Researcher: The target is a bacterial ferredoxin, and the binder is an antibody Fv.

Target sequence: MQVYKGLNYGGSEWTPKFVASIDPEKCIGCGRCVKVCSQGVLGFGYLDDGEEDRMRASIANKDKCIGCRACGMTCVKKAYSFEPKAV

Starting design: VH: QVQLVQSGAEVKKPGSSVKVSCKASGYTFTLYAINWVRQAPGQGLEWIGQIIPDRGTANYNAKFQGRVTITVDKSTTTAYMELSSLRSEDTAVYFCAGTPEKDNEGALEYWGQGTTVTVSS VL: DIQMTQSPSSLSASVGDRVTITCKASQDVGIAVAWYQQKPGKAPKFLIYYADDLAWGVPDRFSGSGSGTDFTLTISSLQPEDFATYFCQQVYTRKGTFGQGTKLEIK

Predicted complex (target, then binder):
Amino acid sequence: MQVYKGLNYGGSEWTPKFVASIDPEKCIGCGRCVKVCSQGVLGFGYLDDGEEDRMRASIANKDKCIGCRACGMTCVKKAYSFEPKAV
Amino acid sequence: QVQLVQSGAEVKKPGSSVKVSCKASGYTFTLYAINWVRQAPGQGLEWIGQIIPDRGTANYNAKFQGRVTITVDKSTTTAYMELSSLRSEDTAVYFCAGTPEKDNEGALEYWGQGTTVTVSS
Amino acid sequence: DIQMTQSPSSLSASVGDRVTITCKASQDVGIAVAWYQQKPGKAPKFLIYYADDLAWGVPDRFSGSGSGTDFTLTISSLQPEDFATYFCQQVYTRKGTFGQGTKLEIK
């Protein structure tokens, strides 16, 4: 299966890895990922069913993701998974 | 323009109940939490509870659970907070507050003008 | 419950001064802190959400910083209208706990 490829400044190919999921069991709601994402991909709020009484990160606008993985790099709980985009 | 307009001041005797109203306008009432916060004279702010009108479930500060009931009337876009078994330490200004936005959930962007409740014998 | 310890409890400063107010959470609350300004007889006014995001219409002399347990509200050049009491609030949990407040008096 082919995946989307980008070019770096020098014209070499690379494979962007886009946000796929956030593990709710690992997320502590610190919000670091929300602050680091420049593209407005992530949401921050309480769980809908009232199970947890604390903040969680979520993927609110996946279509805005540019595949930089900054959110995963700042996550101390390693709650993120990433995948290439199929074309 | 978002507005939260509260009912007028109340003077109550110990052991009685008070029901404060908060009429909301300028946003979609059913989607966003209305919070209740109180402030005793010369004191700080204390969260009482909240309700999201569409969900109908209220969340309460355990300190008040058993004595407080938060309800809504969707047809009049009005929230209510009723506090029972009043004591003198319940004397405070009671505020409703909330935000009609997802981007700052938990924060209290808009506030009512406050309702003074005085509990004295 | 998450305790929010605010300091100082009061301070005096002159117009044009840089003022710093701190708030410490009893546990890690991430970025989930809001700040409010309250003038006597009025409802609190929303200033900052999520530690450092200014609310709409708030002058840029106000700024916030911090994450985890230590948070700061800064007024870079104090104006006469900034006389008020300032509160922090953790919004990490639905039961949003407030600091005790800092009364700012302008000399």
């Amino acid at each position: 299966m082919q995946v989307y490829k980008g070019l770096n400044y020098g014209g070499s190919e690379w494979t962007p890895k886009f946000v796929a999921s956030i593990d709710p069991e690992k997320c502590i709601g610190c919000g670091r990922c929300v602050k680091v994402c420049s593209q407005g991909v992530l949401g921050f709020g309480y769980l809908d069913d009232g199970e947890e009484d604390r903040m969680r990160a979520s993927i609110a606008n996946k279509d805005k993701c540019i595949g930089c993985r900054a959110c995963g790099m700042t996550c101390v709980k390693k709650a993120y998974s990433f995948e290439p985009k199929a074309v | 323009q978002v507005q939260l307009v509260q009912s007028g001041a109340e003077v109550k005797k110990p052991g009685s109940s008070v029901k404060v109203s908060c009429k909301a306008s300028g946003y979609t009432f059913t989607l966003y939490a209305i919070n209740w916060v109180r402030q005793a004279p010369g004191q700080g702010l204390e969260w009482i509870g909240q309700i999201i009108p569409d969900r109908g479930t209220a969340n309460y500060n355990a300190k008040f659970q058993g004595r407080v009931t938060i309800t809504v009337d969707k047809s009049t876009t009005t929230a209510y907070m009723e506090l029972s078994s009043l004591r003198s330490e319940d004397t405070a200004v009671y505020f409703c507050a909330g935000t009609p936005e997802k981007d700052n959930e938990g924060a209290l962007e808009y506030w009512g003008q406050g309702t003074t409740v005085t509990v004295s014998s | 419950d998450i305790q929010m310890t605010q300091s100082p409890s009061s301070l005096s400063a002159s117009v044009g001064d840089r003022v710093t107010i701190t708030c410490k959470a009893s546990q890690d609350v991430g970025i989930a802190v809001a700040w409010y300004q309250q003038k006597p007889g009025k409802a609190p006014k929303f200033l900052i959400y999520y530690a450092d995001d200014l609310a709409w219409g708030v002058p840029d002399r106000f700024s916030g910083s911090g994450s985890g347990t230590d948070f700061t509200l800064t007024i870079s050049s104090l104006q006469p209208e900034d006389f008020a009491t300032y509160f922090c609030q953790q919004v990490y949990t639905r039961k949003g706990t407030f600091g005790q407040g800092t009364k700012l008096e302008i000399k």

How does it sit?

Modeller: All structures and outcomes here are model predictions, untested by experiment. Numbering is sequential along each chain. Antibody residues are marked heavy or light, and the others are the target's.

The light chain makes most of the contacts. Its CDR-L3 lies against Tyr46, Asp53, Arg54 and Met55, light Ile31 rests on Gly31, Lys35 and Phe44, and light Asp52 and Asp53 form salt bridges with Lys35. Heavy Arg55 pairs with Asp48, and heavy Glu105 leans on Tyr46. Each round is compared with the template, the best design so far.

Researcher: Light D52E with light R94I would impair predicted recognition of the target. True?

Modeller: True, predicted recognition suffers. Light Glu52 keeps the Lys35 salt bridge. In CDR-L3, light Ile94 still touches Tyr46 and Asp53 but lacks arginine's salt bridge to Asp53 and hydrogen bond to the Leu47 backbone. Losing a positive charge beside this acidic loop is the likelier cause, though the replacements aren't separated.

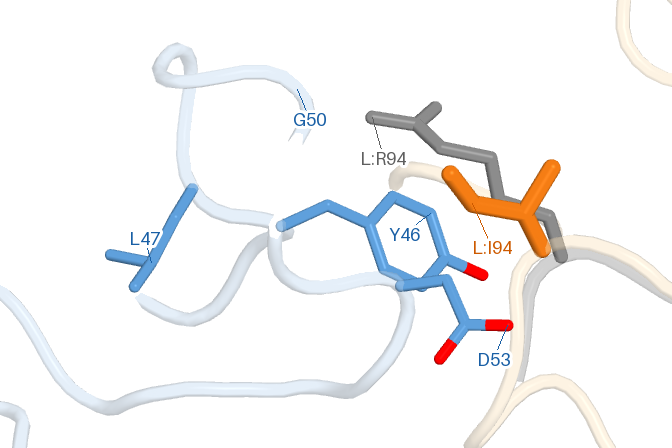
Light R94I near target Tyr46, Leu47 and Asp53, with the old side chain gray, the new one orange and target residues blue. Dashes in these pictures mark polar contacts in a single prediction; the text follows the consensus of the predictions, so the two can differ.

Researcher: Does the light G30A, light R94K variant lose affinity?

Modeller: Yes, predicted affinity is lost. Light Lys94 keeps the charge but shifts toward Asp48 and Glu51, giving up the Asp53 salt bridge. Light Ala30, in CDR-L1, meets Cys30, while light Ile31 and Tyr92 lose their hydrogen bonds to that loop. Either replacement could be responsible.

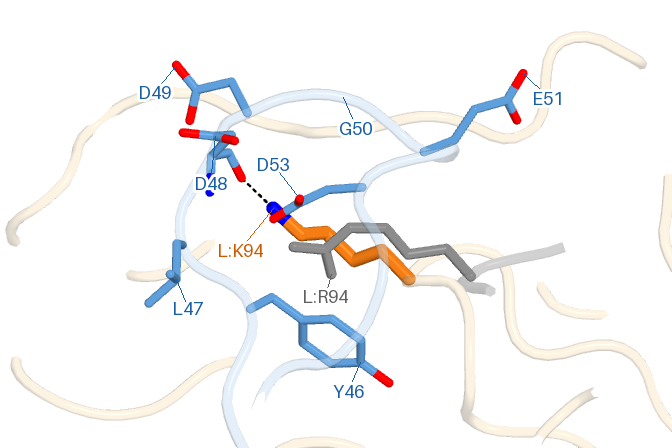
Light R94K beside target Tyr46, Asp48, Glu51 and Asp53.

Researcher: In what direction, if any, would heavy E105S with light V91L move binding?

Modeller: Predicted binding stays about where it is. Heavy Ser105, in CDR-H3, trades Tyr46 for contact and a backbone hydrogen bond with Phe44. Light Leu91 keeps its backbone bond to Tyr46 but leaves Met55. Heavy-chain gains at Gly50 and Glu51 may offset light-chain losses along Ile28 to Cys30.

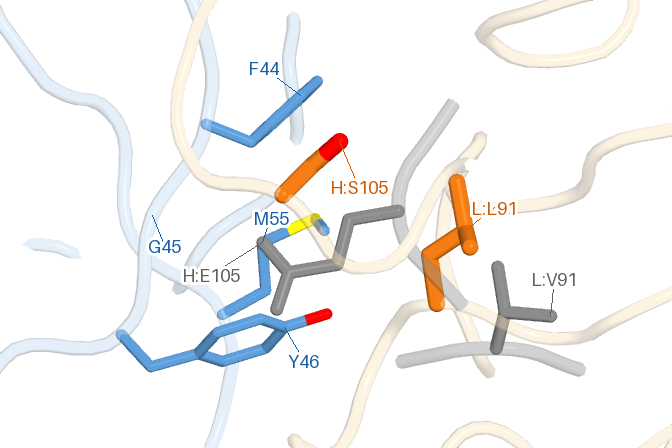
Heavy E105S and light V91L with target Phe44, Tyr46 and Met55.

Researcher: Does light G30A with light R94G bring stronger binding than the template's?

Modeller: No, predicted binding weakens sharply, and the model finds no reliable placement. The same alanine did less badly alongside light Lys94, which points to the glycine. It probably hurts by removing the long side chain against Tyr46 and loosening CDR-L3.

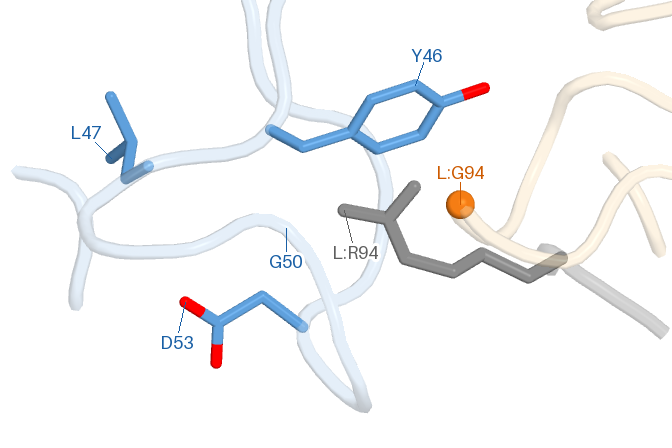
Light R94G near target Tyr46, Leu47 and Asp53.

Researcher: What is the net effect of heavy E105D with light G30D?

Modeller: A large net loss in predicted binding. The complex is too uncertain for contacts to explain it. Heavy Asp105 might be too short to cover Tyr46, or light Asp30 might put an unpartnered charge against Gly29 and Cys30.

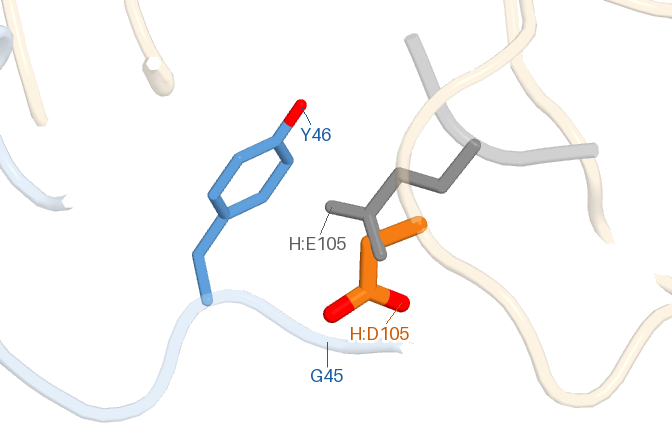
Heavy E105D beside target Gly45 and Tyr46.

Researcher: Light I31M would impair recognition. True?

Modeller: True, the model expects poorer recognition. Isoleucine touches Gly31, Lys35 and Phe44 and bonds to Cys30 through its backbone, whereas methionine keeps only Lys35. Light Tyr50 and Asp53 also lose their bonds to Lys35, despite heavy-chain gains at Asp49. A compact, branched side chain seems to fill this spot better.

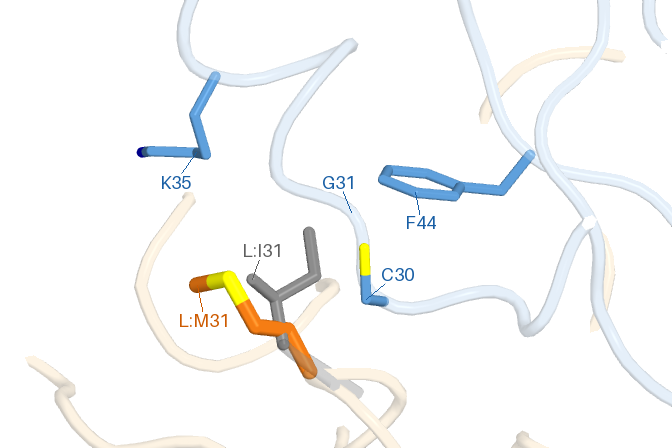
Light I31M among target Cys30, Gly31, Lys35 and Phe44.

Researcher: Does the light Y92K variant lose affinity?

Modeller: Yes, computed affinity falls. The CDR-L3 tyrosine lies across Gly29, Arg54 and Met55. Lysine hydrogen-bonds to the Ile28 and Gly29 backbones and keeps the backbone bond with Met55, but loses that packing. Its positive charge may also sit poorly near Arg54.

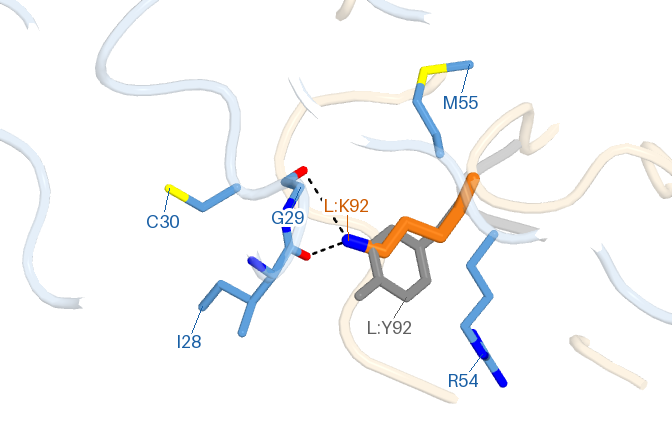
Light Y92K with target Ile28, Gly29, Arg54 and Met55.

Researcher: Which way would light Y92F move binding?

Modeller: Neither way appreciably, in the prediction. Phenylalanine loses the hydrogen bonds to Ile28 and Arg54 yet still covers Gly29, Arg54 and Met55. Taken with the lysine result, this suggests the ring matters more than the hydroxyl.

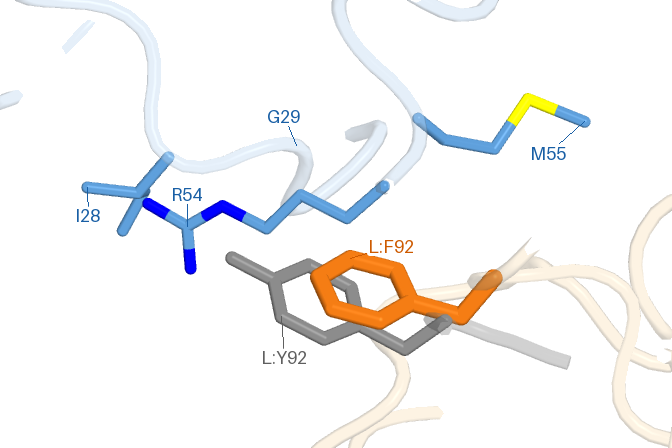
Light Y92F with target Ile28, Gly29, Arg54 and Met55.

Researcher: Does light G30Y bring stronger binding than the template's?

Modeller: Yes, much stronger binding is predicted. Glycine only grazes Gly29 and Cys30, while tyrosine spreads over both and Ile28, plausibly because a flat ring suits the exposed backbone around a glycine. Heavy Asn59 and Ala62 also gain hydrogen bonds to Gly50 and Glu51.

There are costs: light Ile31 loses its Cys30 bond, light Tyr92 loses its Arg54 bond and Met55 packing, and light Asp1 nears the like-charged Glu52. This variant becomes the template.

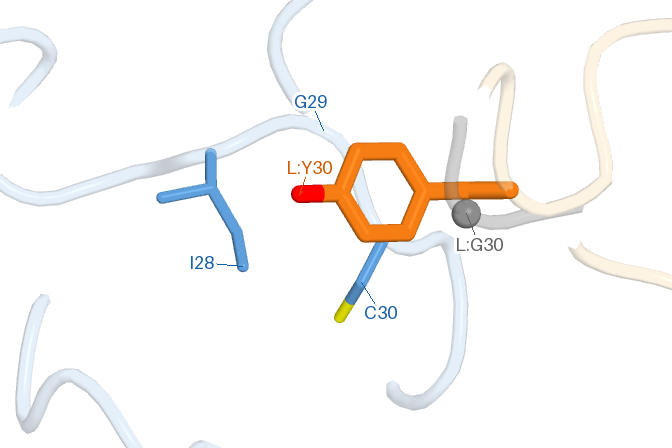
Light G30Y against target Ile28, Gly29 and Cys30.

Researcher: What is the net effect of light I31M on this new template?

Modeller: A net loss in predicted binding. Methionine again keeps Lys35 but leaves Gly31 and Phe44, and neighbouring light Tyr30 slips off Gly29. New Phe44 contacts from heavy Asp103 and light Tyr49 apparently don't compensate.

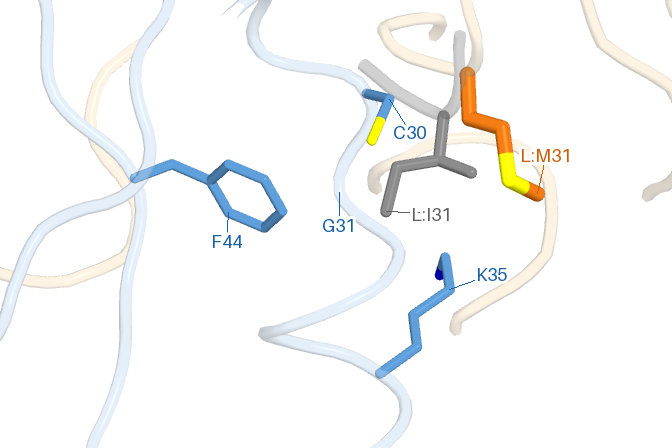
Light I31M near target Gly31, Lys35 and Phe44.

Researcher: Heavy R55N with heavy D103L would impair recognition. True?

Modeller: True, modelled recognition declines. Heavy position 55, in CDR-H2, has no stable contact here with either residue. Heavy Leu103, in CDR-H3, only skims the area around Phe44 and Ala60, as aspartate does. The heavy-chain bonds to Gly50 and Glu51 disappear, but the contacts don't show which replacement is responsible.

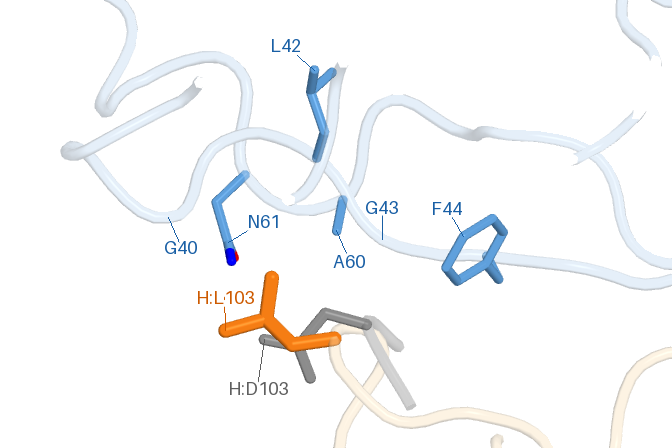
Heavy D103L near target Leu42, Gly43, Phe44 and Ala60.

Researcher: Does the light I31M, light K95L variant lose affinity?

Modeller: No, predicted affinity is roughly preserved. Light Met31 again retains only Lys35. Light Leu95, in CDR-L3, gives up the salt bridge with Glu51 but keeps its packing and backbone bond there. Since methionine alone is unfavourable, leucine seems to compensate, though the contacts don't reveal how. The template stays.

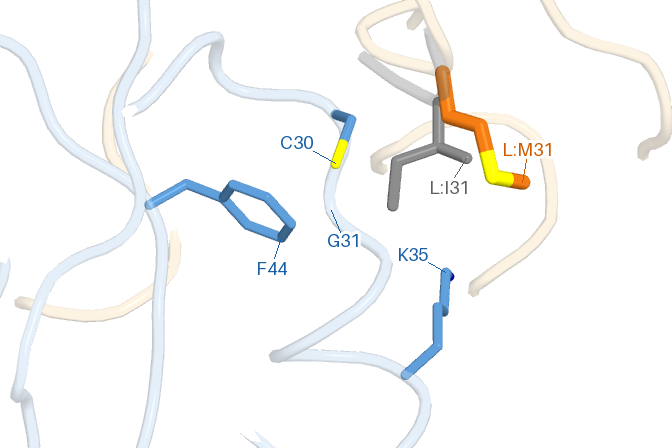
Light I31M with target Gly31, Lys35 and Phe44.

Researcher: In what direction would light Y92R with light T93G move binding?

Modeller: Steeply downward, the model predicts. Light Arg92 loses the tyrosine's contacts with Ile28 and Gly29 and brings its charge close to Arg54, which probably repels it. Light Gly93 keeps the backbone bond to Tyr46, but its flexibility may add to the loss.

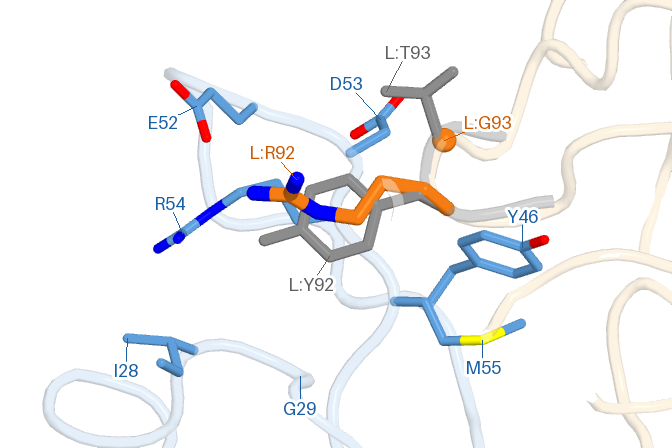
Light Y92R and T93G near target Gly29, Tyr46, Arg54 and Met55.

Researcher: Does heavy G106F with light Y30F bring stronger binding?

Modeller: No, predicted binding about matches the template's. Light Phe30 covers Ile28, Gly29 and Cys30 as tyrosine does, so the hydroxyl looks dispensable. Heavy Phe106, in CDR-H3, settles against Tyr46 and Met55, where glycine merely brushes Tyr46, yet the pair brings no clear gain.

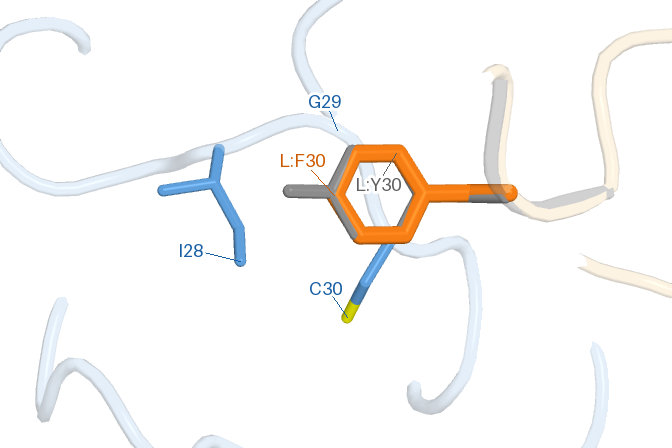
Light Y30F against target Ile28, Gly29 and Cys30.

Researcher: What is the net effect of heavy N104Q with light T93G?

Modeller: A net loss in computed binding. Heavy position 104, in CDR-H3, hardly reaches Phe44 with either side chain. Light Gly93 loses threonine's backbone bond to Tyr46, and light Lys95 loses its Glu51 salt bridge. A slacker CDR-L3 could explain this, although the glycine never appears alone.

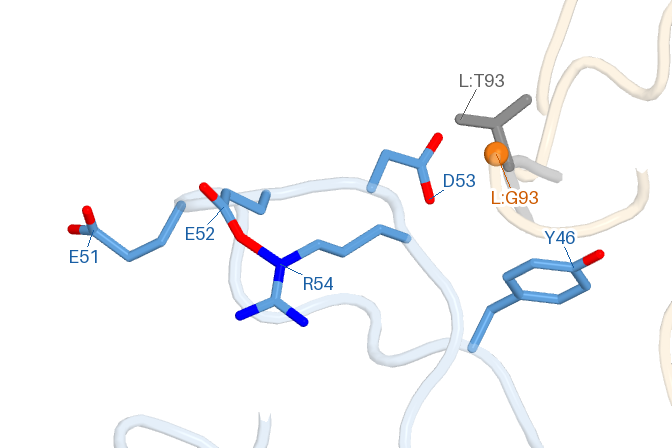
Light T93G near target Tyr46, Glu51, Asp53 and Arg54.

Researcher: Heavy D103I with light Y50P would impair recognition. True?

Modeller: Not true; predicted recognition improves. Heavy Ile103 turns a glancing approach into packing against Ala60 and a backbone hydrogen bond with Phe44. Light Pro50, in CDR-L2, stays on Phe44 but drops the backbone bond to Lys35. Light Tyr92 regains Met55, and light Arg94 adds a backbone bond with Glu51.

Isoleucine's shape may suit this patch, since the earlier leucine never settled in, but neither replacement can be credited alone. Both enter the template.

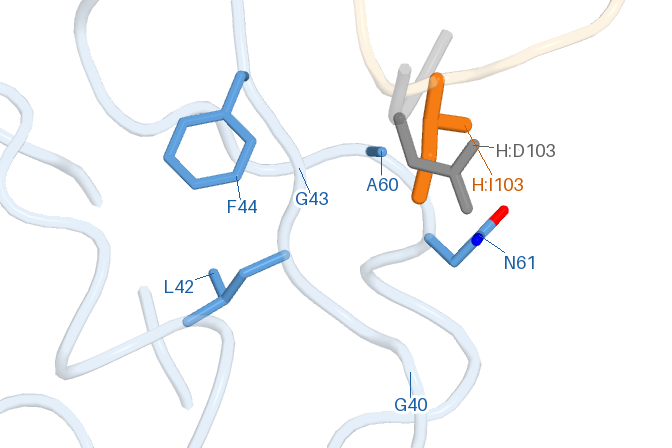
Heavy D103I beside target Gly43, Phe44, Ala60 and Asn61.

Researcher: Which design is best overall?

Modeller: That one, carrying light G30Y, light Y50P and heavy D103I. Its modelled interface is confident, and it is predicted to bind far better than the starting design.

Final design: VH: QVQLVQSGAEVKKPGSSVKVSCKASGYTFTLYAINWVRQAPGQGLEWIGQIIPDRGTANYNAKFQGRVTITVDKSTTTAYMELSSLRSEDTAVYFCAGTPEKINEGALEYWGQGTTVTVSS VL: DIQMTQSPSSLSASVGDRVTITCKASQDVYIAVAWYQQKPGKAPKFLIYPADDLAWGVPDRFSGSGSGTDFTLTISSLQPEDFATYFCQQVYTRKGTFGQGTKLEIK

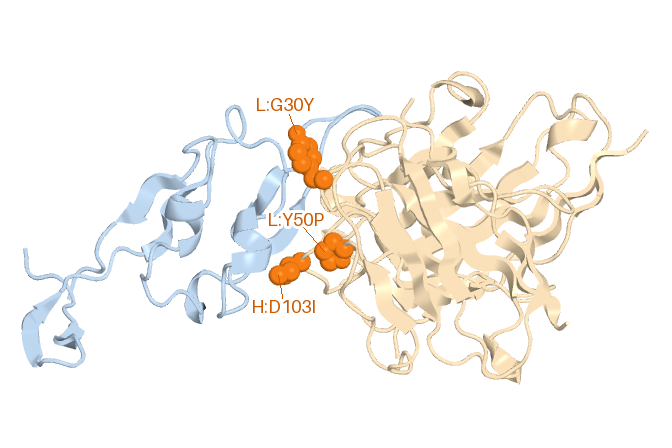
The whole final complex, with the target pale blue, the binder pale orange and side chains that differ from the start as orange spheres.

Researcher: What does this target want from a binder?

Modeller: The predictions favour aromatic rings at light 30, over Ile28 to Cys30, and at light 92, across Gly29, Arg54 and Met55. Tyrosine is the choice at both, with phenylalanine looking comparable. They favour branched isoleucine at light 31, against Gly31, Lys35 and Phe44, and the combination of heavy Ile103 and light Pro50 at Phe44.

The best design also keeps light Arg94 along the acidic loop and paired with Asp53, light Asp52 paired with Lys35, and light Val91, light Thr93 and heavy Glu105 bonded to Tyr46.

The predictions argue against a positive charge at light 92 and methionine alone at light 31. Less certainly, because they came with other replacements, they disfavour glycine at light 93 or 94, other substitutes for light Arg94, and aspartate at light 30 together with aspartate at heavy 105.